# Nanobody variants against a bacterial YlxR family protein

The nanobody covers a surface of the YlxR family protein formed by two short helical segments, the strand and loop residues beside them, and the C-terminal end of the chain. The patch mixes charged side chains with prolines and other nonpolar groups.

Target sequence: MCASRSSSPAGNSRCARRKRLPKPRKRSPRSPIRRCAACRRAAPKSELIRFARDPQTLQVQFDPQQNLPGRGAYLCPNPDCFRLAHKRKSLERTLKVKVDERVIMAAQAELF

Starting nanobody sequence: EVQLVESGGGLVQPGGSLTLSCAASGSTSGINLMAWYRQAPGKKRELVAGILESGSPIYMDSVKGRFTISRDNAKNSVYLQMNSLRAEDTAVYYCAANPGGRFVNPDYWGQGTLVTVSS

In silico complex, binder last:
Amino acid sequence: MCASRSSSPAGNSRCARRKRLPKPRKRSPRSPIRRCAACRRAAPKSELIRFARDPQTLQVQFDPQQNLPGRGAYLCPNPDCFRLAHKRKSLERTLKVKVDERVIMAAQAELF
Amino acid sequence: EVQLVESGGGLVQPGGSLTLSCAASGSTSGINLMAWYRQAPGKKRELVAGILESGSPIYMDSVKGRFTISRDNAKNSVYLQMNSLRAEDTAVYYCAANPGGRFVNPDYWGQGTLVTVSS
Repeated sequence: MCASRSSSPAGNSRCARRKRLPKPRKRSPRSPIRRCAACRRAAPKSELIRFARDPQTLQVQFDPQQNLPGRGAYLCPNPDCFRLAHKRKSLERTLKVKVDERVIMAAQAELF
Repeated sequence: EVQLVESGGGLVQPGGSLTLSCAASGSTSGINLMAWYRQAPGKKRELVAGILESGSPIYMDSVKGRFTISRDNAKNSVYLQMNSLRAEDTAVYYCAANPGGRFVNPDYWGQGTLVTVSS
């Protein structure tokens, strides 16, 4: 485990602290890792908010059930990441299309 | 089915502290988010803080830096440490839980615990 790729000294390595963190005994095997488009944090897909680009119209939609077709972009479910994504056009860069601001604002209002 | 029971509400002076607890029981596997909401008289219920299955916390701006959410998986419990309390924090606080993949419209709610912050 944590073969000494870490720069942590012997005795109290990061791996030791990581081992003490309780791992969920519950299964979440169907949740692949994605990155928040705003802050770039990696997290299970089930812990992120999805926006989907429709493959035919190329319009972007809020997808809280994560069941719409097309390319996805993800944000952390917190206000900071939504503000950052709006400011920096993070969804637009990830999805390579313009995103109607009303889509982001409506999602933010529903979540927060 | 999931049952949520809150405790720890009460009367406290401004600047004071209070810890809320929420114990979850029943079929708790698959719950992705546990959260605290609050509702003040005449206002709509609003999200306060949440904690994801991974332990990652979520805070609304109004409480960031003053409230801390934490989770004890051995006890199936979630805690909200409320510091530097203000009169505007007065509300009924509800624990809520969302089963996997959902972040809106929690499926499970507790009965609420009243927090009063008064001089």

Residues are numbered sequentially along each chain, not by an antibody scheme. All structures and effects on binding are computed, not measured.

In the starting model, the binder's CDR1 Asn32 hydrogen-bonds to the backbone of target Ser46. In CDR2, Leu52 and Ser54 meet target Glu47, and Ile58 lies against target Pro77 and Asn78. Framework Met60 touches target Pro79 and Phe112, while Asp61 and Lys64 form salt bridges with target Arg83 and Asp80, respectively. In CDR3, Phe103 covers target Ser46, Glu47, Ile49 and Pro77, and Val104 meets target Glu110 and Leu111.

Each design is built on and compared with the template, the best sequence so far.

## Thr28Ser/Ser54Thr

All told, the Thr28Ser/Ser54Thr variant is predicted to bind the target far more weakly. In the template, CDR1 Thr28 has no steady contact, while Ser54 hydrogen-bonds to target Glu47 through both backbone and side chain. Threonine's extra methyl might disturb this arrangement, but the variant yields no reliable pose and the two changes cannot be separated.

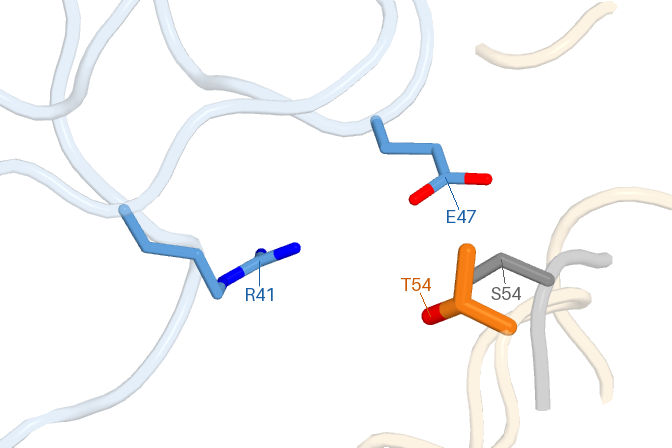
Ser54Thr beside target Arg41 and Glu47, with the old side chain gray, the new one orange and target residues blue. Only one of the repeated predictions is pictured each time, with dashes for its possible hydrogen bonds; some don't hold up in repeat predictions, and the text doesn't count them.

## Tyr59Arg

The modelled interaction between the target and the Tyr59Arg variant suffers greatly. CDR2 Tyr59 only grazes target Pro79, and the variant cannot be placed with confidence, so the contacts do not explain the loss.

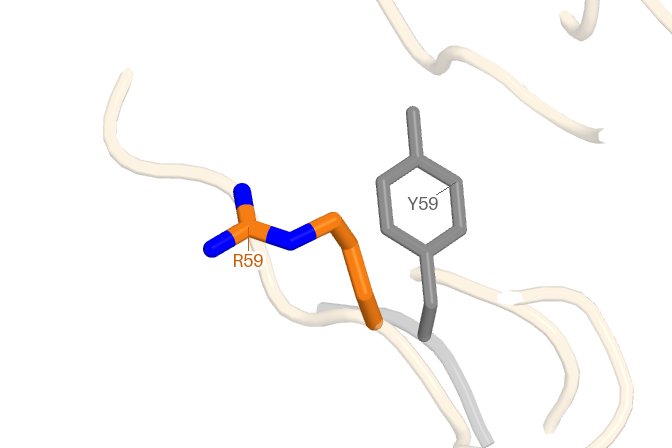
Tyr59Arg, with no target residue near enough to be drawn.

## Gly101Phe

With Gly101Phe, the nanobody is expected to be a far looser partner. CDR3 Gly101 lies just within reach of target Ser46 and Pro64, whereas phenylalanine presses against the stretch from Ser46 to Ile49. Binder Ser54 also loses its backbone hydrogen bond to target Glu47. The ring adds contact but may be too bulky for this site.

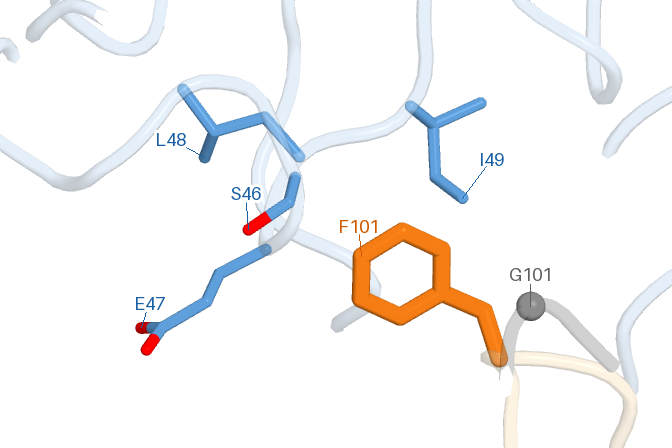
Gly101Phe with target Ser46, Glu47, Leu48 and Ile49, the old binder superimposed on the new pose.

## Ser56Tyr

With Ser56Tyr, binding is expected to increase relative to the template. CDR2 Ser56 hardly reaches target Arg41, while tyrosine rests against Arg41 and Pro77 and hydrogen-bonds to Asn78. Fuller contact with this part of the target plausibly outweighs the loss of binder Ser54's backbone bond to target Glu47. This design becomes the template.

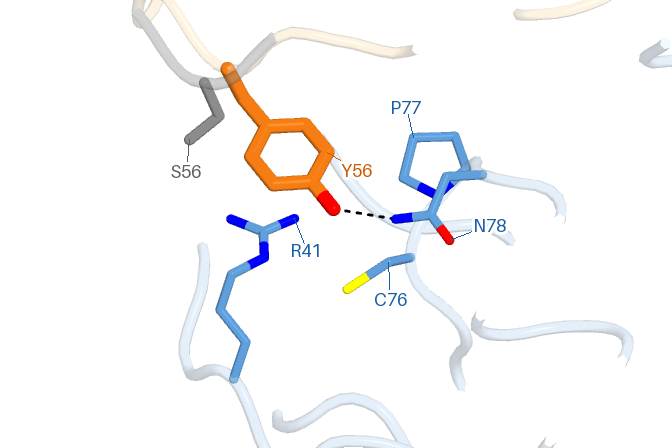
Ser56Tyr among target Arg41, Cys76, Pro77 and Asn78.

## Gly101Pro/Val104Lys

The model estimates that Gly101Pro/Val104Lys boosts binding. Where glycine only brushes target Pro64, proline sets a compact ring against Glu47, Ile49 and Pro77. Binder Val104 touches target Phe62, Glu110 and Leu111. Lysine instead lies along Glu110 and Phe112, hydrogen-bonds to the Ala109 backbone and pairs its own backbone with that of Leu111.

The pose shifts. Binder Phe103 leaves target Glu47 and also bonds backbone to backbone with Leu111, binder Leu52 reaches target Pro77, and binder Ser54 regains its backbone bond. Binder Met60 and Arg102 lose contact with target Phe112 and Gln65, respectively. Pairing CDR3 with the target's C-terminal backbone may underlie the gain, although neither change can be credited alone. Both are carried into the template.

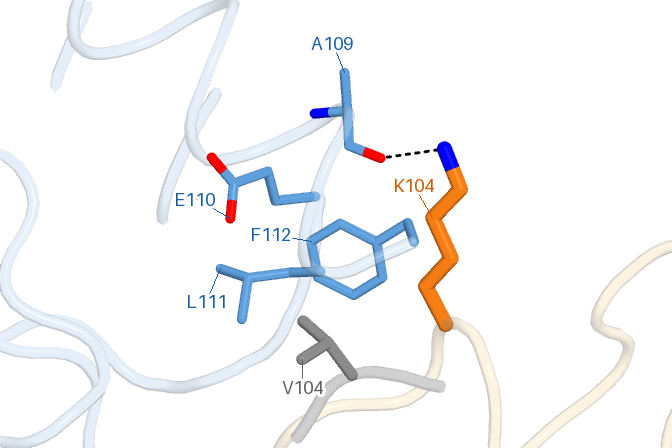
Val104Lys with target Ala109 through Phe112, the old binder superimposed on the new pose.

## Lys104Tyr

Overall, the Lys104Tyr variant is predicted to bind more weakly. Tyrosine contacts target Glu110 and Leu111 but makes neither of lysine's hydrogen bonds. Binder Met60 and Phe103 gain packing, yet Asn32 and Ser54 each lose a hydrogen bond, and Leu52 leaves target Pro77. The ring seems to fit the C-terminal segment poorly, with effects across the interface.

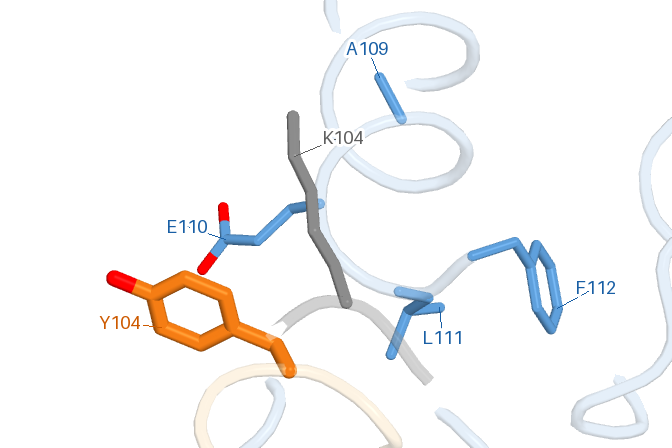
Lys104Tyr beside target Ala109, Glu110, Leu111 and Phe112.

## Leu52Ile/Lys104Asn

The computed interaction with the Leu52Ile/Lys104Asn variant suffers badly. Ile52 keeps leucine's contacts with target Glu47 and Pro77. The short Asn104 bonds to the backbone of target Glu110, replacing lysine's bonds to Ala109 and Leu111. The pose shifts, and binder Ser54 loses its backbone bond. Altered CDR3 pairing is a possible cause, though isoleucine's branching may also matter.

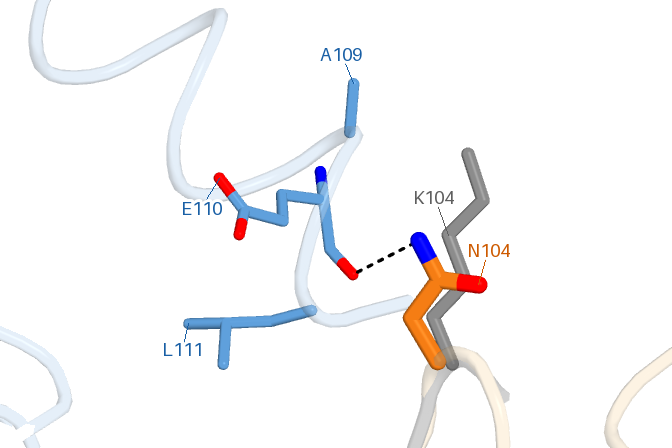
Lys104Asn with target Ala109, Glu110 and Leu111, the old binder superimposed on the new pose.

## Leu52Ile/Ser54Glu

Introducing Leu52Ile/Ser54Glu is predicted to make the binder a much looser partner. Ile52 keeps target Glu47 but loses Pro77. Glu54 lies against target Pro44 and Glu47, replacing serine's hydrogen bonds with a close approach of negative charges, and binder Asn32 loses its bond to target Ser46. Repulsion probably contributes, although its effect is not isolated.

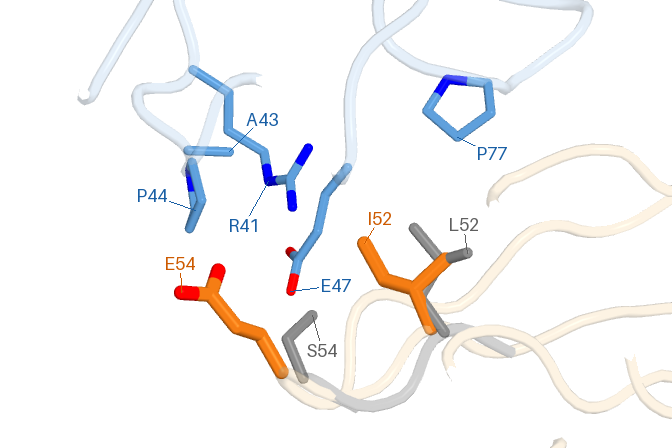
Ser54Glu and Leu52Ile with target Arg41, Ala43, Pro44, Glu47 and Pro77.

## Tyr56His/Phe103Met

With Tyr56His/Phe103Met, binding is expected to fall far below that of the template. There, Tyr56 contacts target Arg41 and Cys76 and bonds to Asn78, whereas histidine retains only Arg41. Met103 preserves phenylalanine's backbone bond to target Leu111 and its contact with Phe112. The visible losses are at position 56, but exchanging a flat ring for a flexible chain at 103 could also be costly.

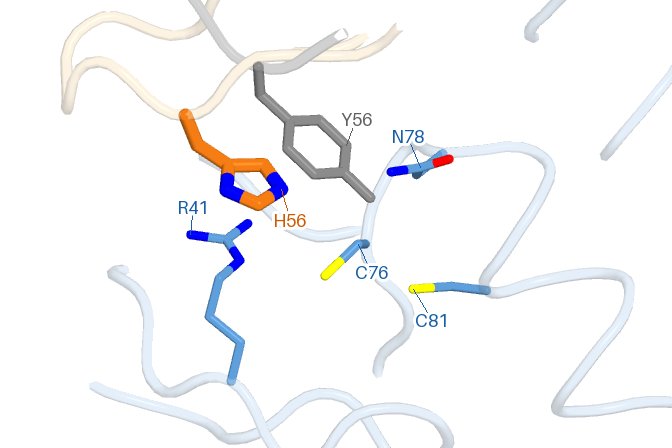
Tyr56His among target Arg41, Cys76, Asn78 and Cys81.

## Ser54His/Tyr56Phe

The model estimates that Ser54His/Tyr56Phe diminishes binding. His54 keeps serine's hydrogen bonds to target Glu47 and adds packing against it. Phe56 still meets target Arg41 and Cys76 but lacks the hydroxyl that bonds to Asn78. Binder Glu53 also comes close to the like charge of target Glu47. Added bulk, the missing hydroxyl or repulsion could each contribute.

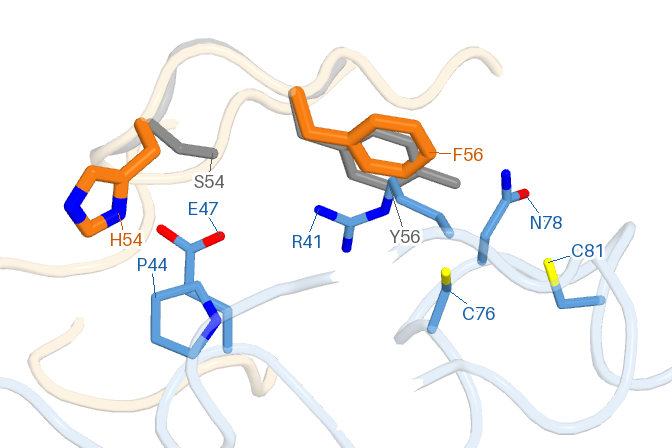
Tyr56Phe and Ser54His with target Arg41, Pro44, Glu47, Cys76, Asn78 and Cys81.

## Tyr56Leu/Lys104Met

All told, the Tyr56Leu/Lys104Met variant binds far more weakly in the prediction. Of tyrosine's target partners, Leu56 keeps only Arg41. Met104 lies along target Glu110, Leu111 and Phe112 without lysine's hydrogen bonds. Binder Asn32 and Pro101 also lose target Ser46 and Ile49, respectively. Nonpolar contact apparently does not compensate for what this pair removes.

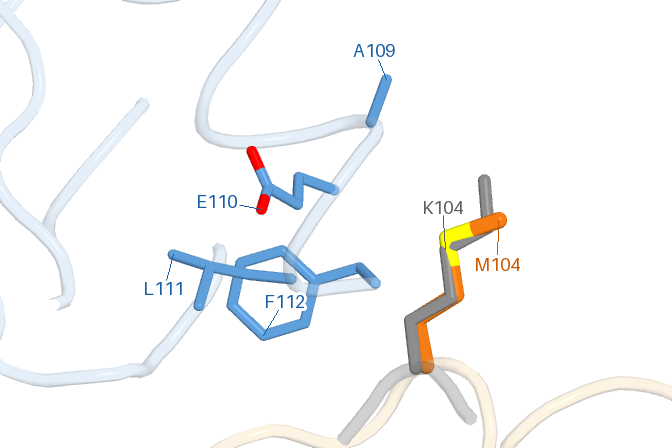
Lys104Met beside target Ala109, Glu110, Leu111 and Phe112.

## Asn32Ile/Lys104Ile

The modelled interaction with the Asn32Ile/Lys104Ile variant is essentially unaffected. Ile32 trades the bond to target Ser46 for packing against Glu47, which binder Glu53 also approaches. Ile104 covers target Glu110 through Phe112 and loses the Ala109 bond but, unlike tyrosine, asparagine and methionine, keeps the backbone pairing with Leu111. That pairing may matter more than lysine's charge, although the two changes could offset each other. The template is retained.

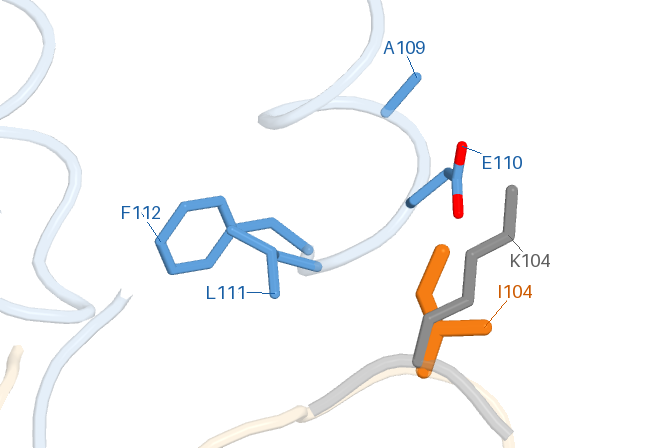
Lys104Ile beside target Ala109, Glu110, Leu111 and Phe112.

## Ile58Phe/Pro101Phe

If Ile58Phe/Pro101Phe is introduced, the binder is expected to be a far looser partner. Phe58 keeps target Asn78 but exchanges Pro77 for Pro79 and Phe112, while Phe101 meets the same residues as proline. Binder Tyr56 and Phe103 gain contacts, but around target Ser46 and Glu47 the binder loses the Asn32 bond, Leu52 packing and the Ser54 backbone bond. Crowding would agree with Gly101Phe, though either ring could be responsible.

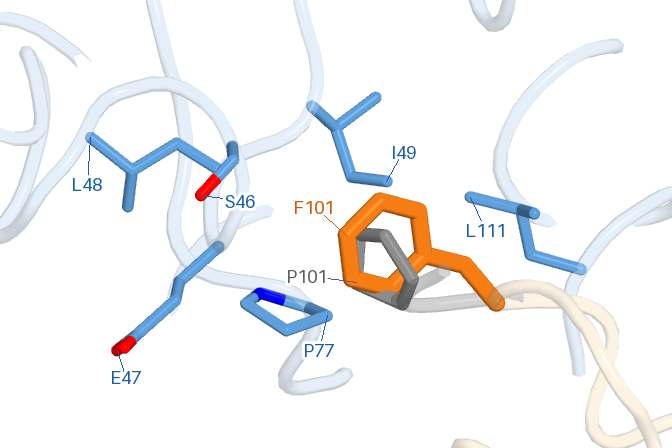
Pro101Phe with target Ser46 through Ile49, Pro77 and Leu111.

## Tyr56Asn

With Tyr56Asn, binding is expected to stay about level with the template. Asparagine retains target Arg41 but loses Cys76 and the Asn78 bond, and binder Glu53 nears target Glu47. Neither the ring nor its hydrogen bond therefore appears essential here. Reaching Arg41 may suffice, which cautions against blaming position 56 alone in the earlier paired changes. The template keeps tyrosine.

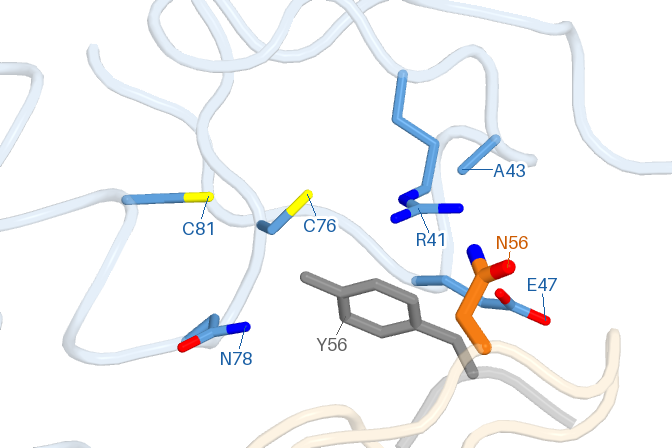
Tyr56Asn with target Arg41, Ala43, Glu47, Cys76, Asn78 and Cys81.

## Asn32His/Ile58Thr

The model estimates that Asn32His/Ile58Thr sharply diminishes binding. His32 keeps the bond to target Ser46 and adds contact with Glu47. Thr58 still touches target Asn78 but replaces packing against Pro77 with a hydrogen bond to its backbone. A nonpolar side chain may suit this proline-rich patch better, but the contacts do not clearly explain so large a loss.

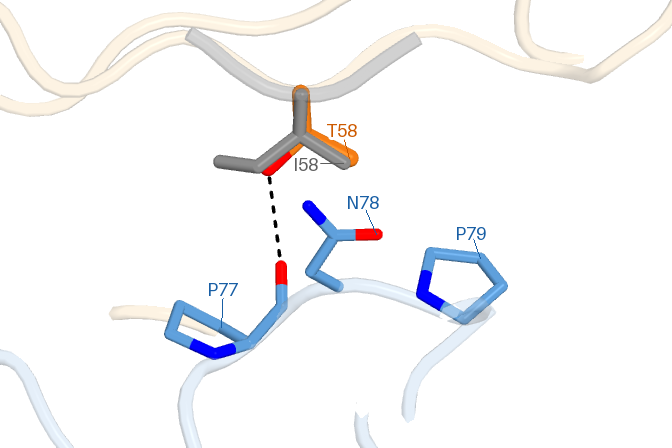
Ile58Thr beside target Pro77, Asn78 and Pro79.

## Asn32Ile/Glu53Arg

Overall, the Asn32Ile/Glu53Arg variant is predicted to bind more strongly. Ile32 again gives up the bond to target Ser46 and lies against Glu47. CDR2 Glu53 only skims that glutamate, whereas Arg53 makes a backbone hydrogen bond to it. Replacing a negative charge with a positive one plausibly suits this acidic site, although no salt bridge appears and neither change is tested alone. Both enter the template.

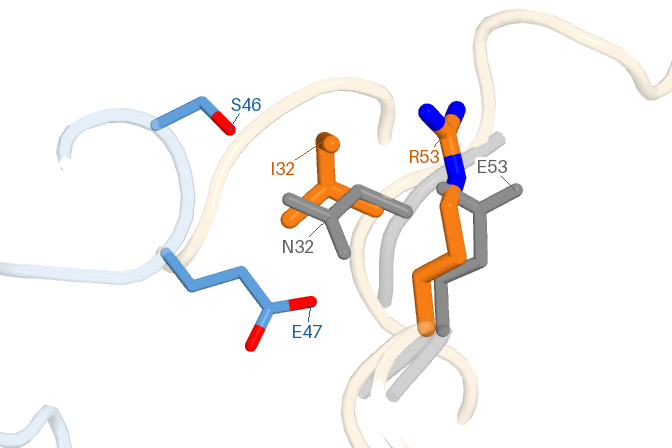
Asn32Ile and Glu53Arg beside target Ser46 and Glu47.

## Asn32Ile/Glu53Arg/Ser56Tyr/Gly101Pro/Val104Lys

The best design overall combines these five changes. It is predicted to bind far more strongly than the starting nanobody, and its interface is modelled with confidence.

Final sequence: EVQLVESGGGLVQPGGSLTLSCAASGSTSGIILMAWYRQAPGKKRELVAGILRSGYPIYMDSVKGRFTISRDNAKNSVYLQMNSLRAEDTAVYYCAANPGPRFKNPDYWGQGTLVTVSS

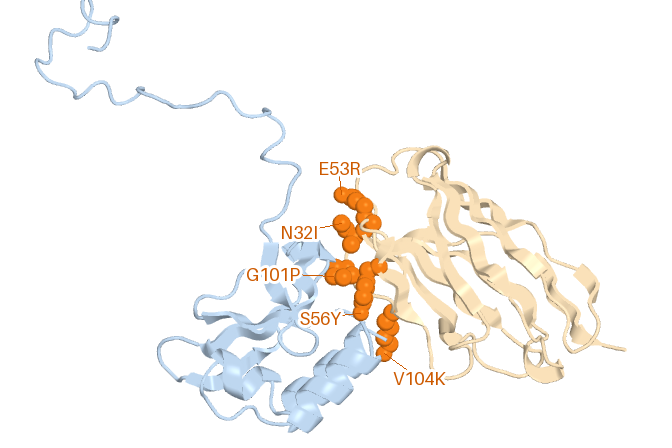
The final complex, with the target pale blue, the binder pale orange and side chains that differ from the start as orange spheres.

## What the predictions favor against this target

Around target Glu47, the predictions favor a small hydrogen-bonding serine at binder position 54, leucine at 52, and Ile32 together with Arg53. Near target Arg41, position 56 appears to need more reach than serine offers, with tyrosine and asparagine performing similarly. The best design also keeps nonpolar Ile58 and Met60 against target Asn78 and Pro79, and the framework salt bridges to target Asp80 and Arg83, although those bridges are never varied.

In CDR3, the predictions favor compact Pro101 against target Glu47, Ile49 and Pro77, with Phe103 and residue 104 bonded to the backbone of target Leu111. Lysine supports this pairing, as does isoleucine when accompanied by Ile32.

Single changes argue against phenylalanine at 101, tyrosine at 104 and arginine at 59. Paired changes argue, less firmly, against glutamate or threonine at 54, isoleucine at 52, phenylalanine or threonine at 58, and methionine at 103. On this surface, the predictions favor side chains that fit around Glu47 and preserve the C-terminal backbone pairing over those that simply add bulk.